User: What is the target, and where is its site?

Expert: It is a DUF1573 domain-containing protein from Psychroflexus. The site spans strands and adjoining loops, rich in lysine, arginine and threonine.

User: The target sequence is: MKNFTFLCFLWFHFITFGQNPEGLSFETSTYDFGIIDSQTKAKAVFKFKNSSNSTIEILKIHGKSHCIKIDSSSLRTYAPKEGGEILISYNTSCKGPIRRTVSVFTSQKEHTITLKLIGKVSE

The starting two-helix minibinder is: GNPSEYFEGFLRMLEEYLEDFREYLEDFEEKLENGEVNEEDLRDFYDRIEDFYNFLYVLYFYYQ

How are its mutants judged?

Expert: Each is compared with the baseline, the best design so far. All structures and binding outcomes are computer predictions, not measurements.

User: Binder Y6, in helix 1, rests on target K109, and V58, in helix 2, on target K60 and F105. Is binding worse or better with Y6W plus V58K?

Expert: Far worse, by prediction, with no reliable placement of the binder. Lysine may be repelled by target K60, but neither substitution is isolated.

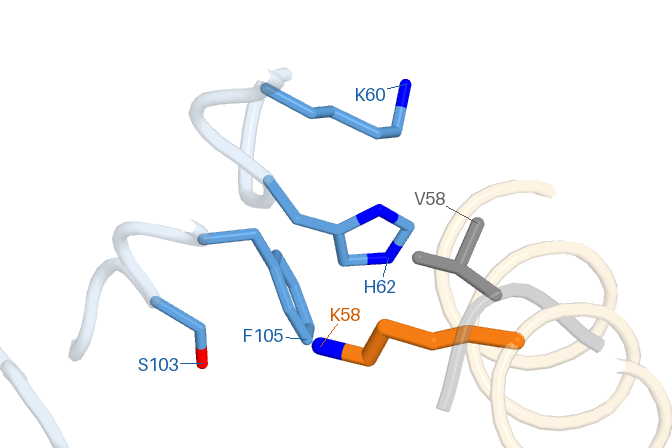
V58K overlaid on the baseline pose, with the old side chain gray, the new orange, and target K60, H62, S103 and F105 blue. Dashes in these pictures mark polar contacts in a single prediction; the text follows the consensus of the predictions, so the two can differ.

User: Y24, in helix 1, lies against target R100. Does Y24L bind tighter, looser or the same?

Expert: Much looser, as modelled, and no convincing complex forms. Leucine may suit arginine poorly, lacking both an aromatic ring and a polar group.

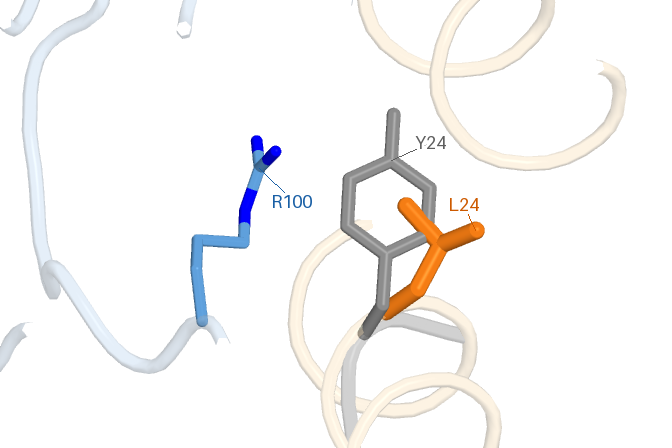
Y24L beside target R100, overlaid on the baseline pose.

User: Y6 touches target K109, while D51, in helix 2, hydrogen-bonds to and leans on target H62. What do Y6V and D51Y do to engagement?

Expert: Probably weaken it greatly. The binder's position becomes uncertain. Tyrosine may disrupt the bonding to target H62, though Y6V could share the blame.

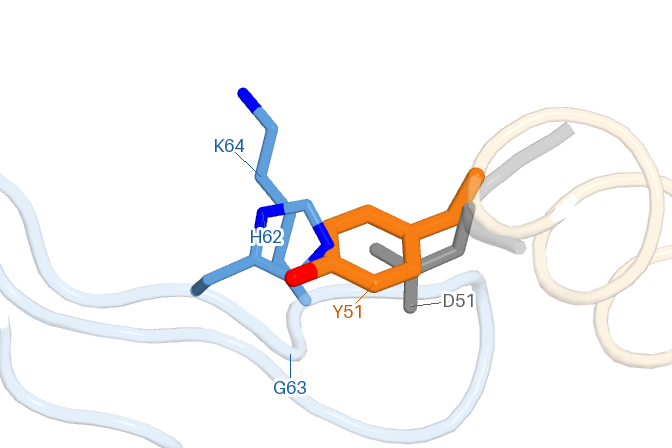
D51Y near target H62, G63 and K64, overlaid on the baseline pose.

User: K31, in helix 1, hydrogen-bonds to the backbone of target K95, and F55, in helix 2, meets target H62 and F105. After K31E and F55V, how well does it bind?

Expert: Probably far less well, with no dependable pose. Valine may leave a gap between the target's rings, but the charge reversal could matter too.

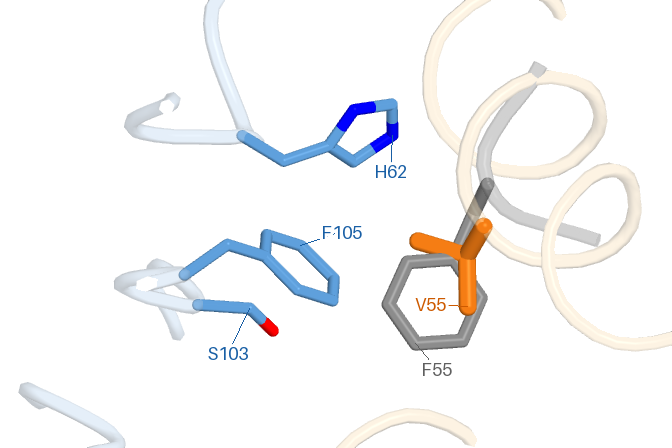
F55V near target H62, S103 and F105, overlaid on the baseline pose.

User: D47, in helix 2, touches target S65 and hydrogen-bonds to the backbone of target H66. Is D47V an upgrade?

Expert: No, a large predicted downgrade, without a settled complex. Valine's side chain cannot hydrogen-bond to that loop, which may contribute.

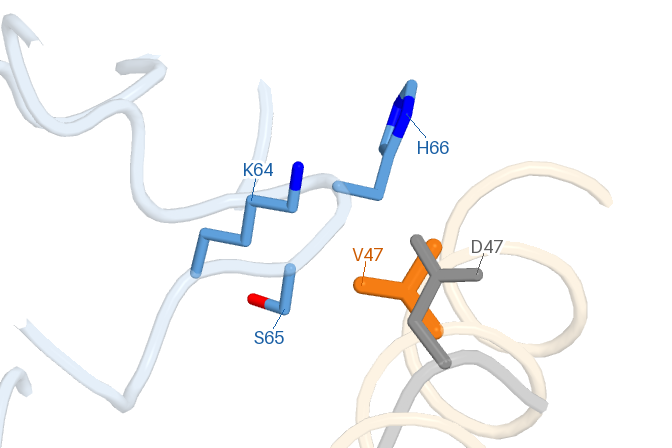
D47V near target K64, S65 and H66, overlaid on the baseline pose.

User: And D47N, at the same loop contact: keep or toss?

Expert: Toss; predicted binding falls sharply, again without a reliable pose. Asparagine is polar and similar in size, so both mutants suggest that the charged carboxylate matters.

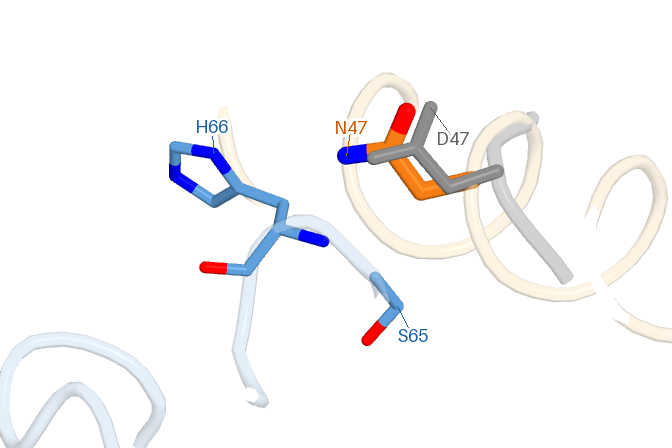
D47N near target S65 and H66, overlaid on the baseline pose.

User: Y63, in helix 2, rests on target K109 and hydrogen-bonds to its backbone. Is binding worse or better with Y63W?

Expert: Worse, in the prediction. Tryptophan finds no lasting contact, and binder D51 loses part of its hold on target H62. Tyrosine's hydroxyl probably helps secure this end of the helix.

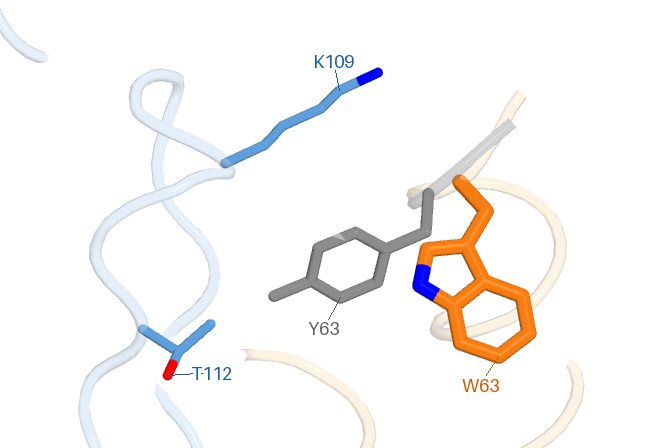
Y63W with target K109 and T112.

User: M13, in helix 1, sits on target S103, F105 and T112, while K31 bonds to target K95. What is the verdict on M13N with K31W?

Expert: About the same predicted binding, so the baseline stays. N13 hydrogen-bonds to target T112, and W31 touches target P97. Binder N38, E40 and D41 gain contacts around target S93 and C94, while binder D51 loses a backbone hydrogen bond. Gains and losses may cancel.

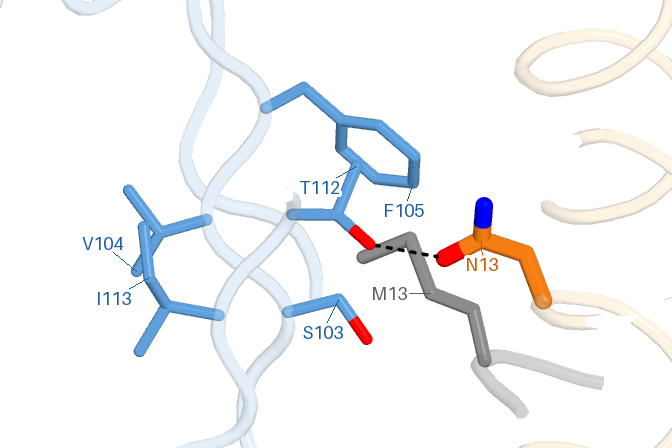
M13N with target S103, F105 and T112.

User: Y6 touches target K109, and E15, also in helix 1, has no regular partner. What do Y6H and E15Y do to engagement?

Expert: Probably little, and neither is retained. H6 still meets target K109 and Y15 stays unengaged, suggesting that a smaller ring can serve at position 6.

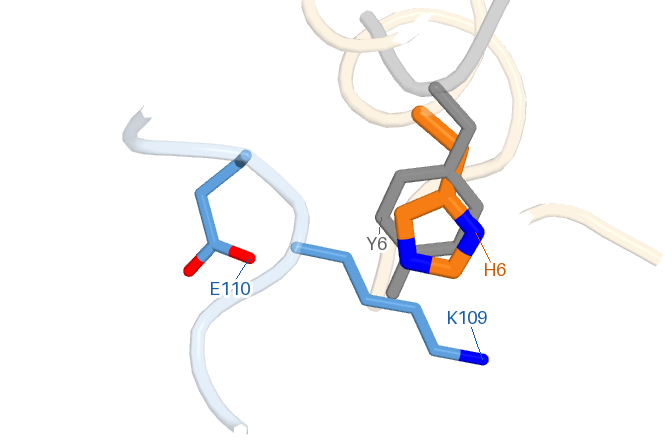
Y6H with target K109 and E110.

User: R12, in helix 1, grazes target T112, and V58 contacts target K60 and F105. After R12K and V58I, how well does it bind?

Expert: Probably far better, and this becomes the baseline. K12 settles against target T112, and I58 adds target H62 to valine's contacts. Binder E16 gains a backbone hydrogen bond with target K116, while binder M13 leaves target S103. Isoleucine's extra carbon may improve the fit, but either substitution could be responsible.

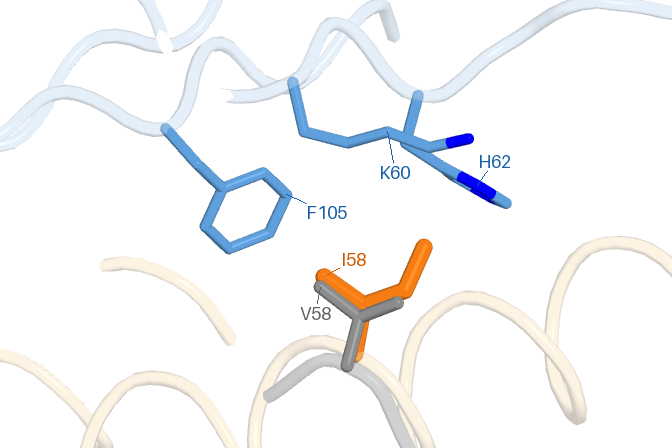
V58I with target K60, H62 and F105.

User: Y17, in helix 1, now touches target T101. Y62, in helix 2, lies against target F105, T106 and K109, hydrogen-bonding with the latter two. Is Y17W with Y62V an upgrade?

Expert: No, a steep predicted downgrade, with no trustworthy placement. Valine probably cannot span tyrosine's contacts, though this pair cannot show which substitution is at fault.

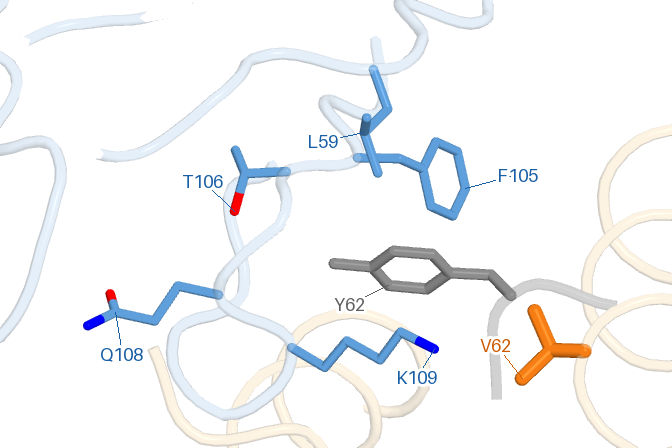
Y62V near target F105, T106 and K109, overlaid on the baseline pose.

User: R48, in helix 2, hydrogen-bonds to the backbone of target R99 and presses against the similarly charged target R100. R48D: keep or toss?

Expert: Toss; modelled binding is much worse. D48 bonds to target H66 instead. Helix 1 gains contacts with target H62 and S103, but binder Y17 leaves target T101, and binder E16 and E19 lose their bonds to target K116. Arginine's reach may hold the binder in register, outweighing the repulsion.

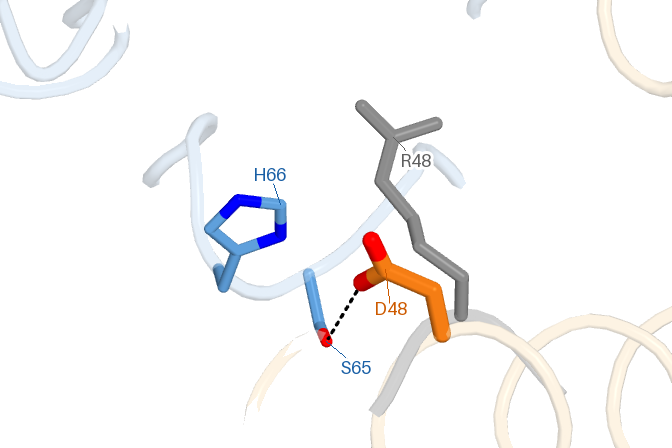
R48D near target S65 and H66, with the old binder overlaid on the new pose.

User: Back to Y17, resting on target T101. Is binding worse or better with Y17K?

Expert: Worse, as computed. K17 hydrogen-bonds to the backbone of target T101, and binder D20 shifts its packing from target R99 to T101. Binder E16 and E19 again lose their bonds to target K116. A flexible cation may support the helix less well than a ring.

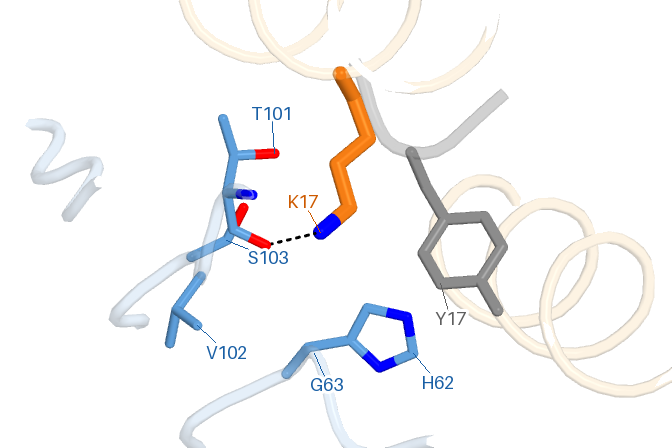
Y17K with target H62, T101 and S103.

User: And Y17W alone, at that contact: tighter, looser or the same?

Expert: Much looser, by prediction, with no credible complex. Tryptophan may be too bulky where tyrosine fits. Since it does such harm alone, the cost of Y62V remains unknown.

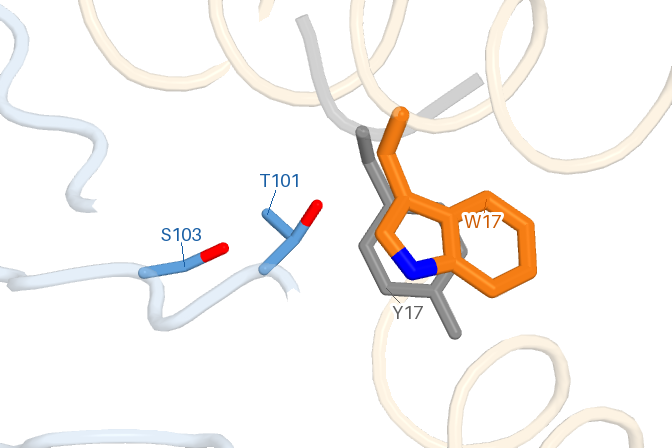
Y17W near target T101 and S103, overlaid on the baseline pose.

User: In this baseline, Y24 has no stable target contact. What does Y24N do to engagement?

Expert: Probably strengthens it, making this the new baseline. N24 nestles against target R99 and hydrogen-bonds to its backbone and side chain, while binder R48 stops touching target R100. The amide seems to supply bonds that leucine could not, although leucine appears on a different baseline.

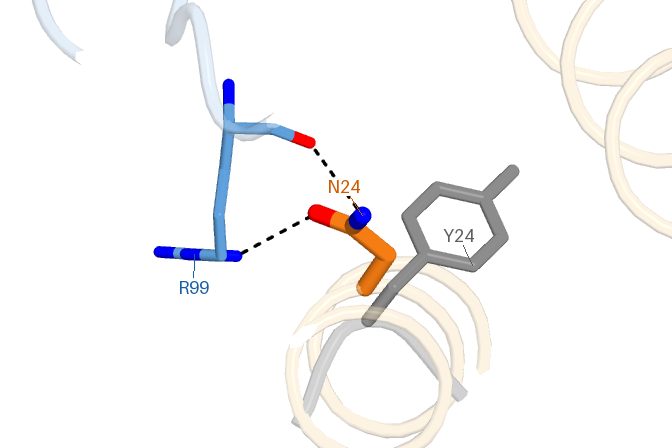
Y24N with target R99.

User: S4, in helix 1, has no consistent partner, and D44, in helix 2, forms a salt bridge with target R100. After S4E and D44N, how well does it bind?

Expert: Probably far less well, and the pose becomes uncertain. Losing the salt bridge is the likelier cause, though S4E cannot be excluded.

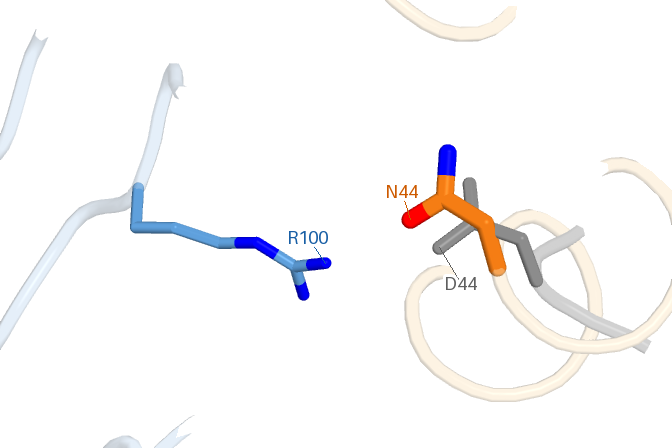
D44N beside target R100, overlaid on the baseline pose.

User: E5, in helix 1, touches target E110, another negative residue. Is E5R an upgrade?

Expert: No, a predicted sideways move, so the baseline stays. R5 forms a salt bridge with target E110, and the contacts don't explain why that brings no benefit.

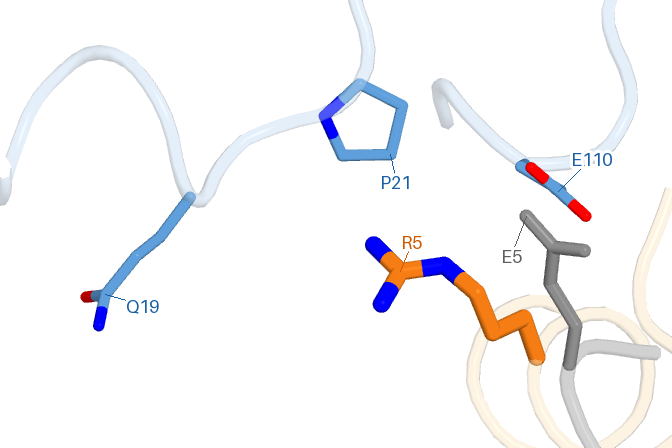
E5R with target Q19, P21 and E110.

User: Which design is best overall?

Expert: The one carrying R12K, V58I and Y24N, which is predicted to bind far better than the start, with a confidently modelled interface.

Its sequence is: GNPSEYFEGFLKMLEEYLEDFRENLEDFEEKLENGEVNEEDLRDFYDRIEDFYNFLYILYFYYQ

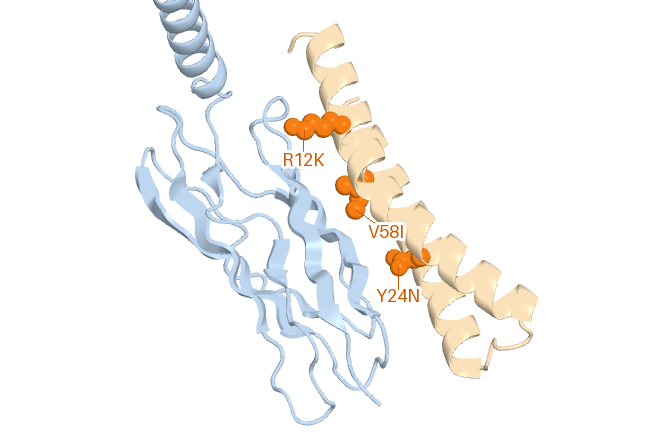
The final complex, with the target pale blue, the binder pale orange and the side chains that differ from the start as orange spheres.

User: What does this target want from a binder?

Expert: The predictions favor acids facing its basic residues: binder E19 and D20 at target K116, binder E23 and D27 at target R99, and binder D44 at target R100. Binder D47 and D51 hydrogen-bond to target H66 and H62, respectively. Of these acids, only D47 is examined alone.

They also favor hydrophobic and aromatic packing, with binder M13, F55, I58 and Y62 around target F105, and binder K12 against target T112. That evidence comes from contacts and paired substitutions. Single substitutions support tyrosine at binder positions 17 and 63, a small amide at 24 and arginine at 48.

They argue against tryptophan at 17 or 63, lysine at 17, leucine at 24 and removing the charge at 47. Nor is charge matching enough: reversing a binder charge beside a like-charged target residue leaves predicted binding about the same at position 5 and greatly weakens it at 48.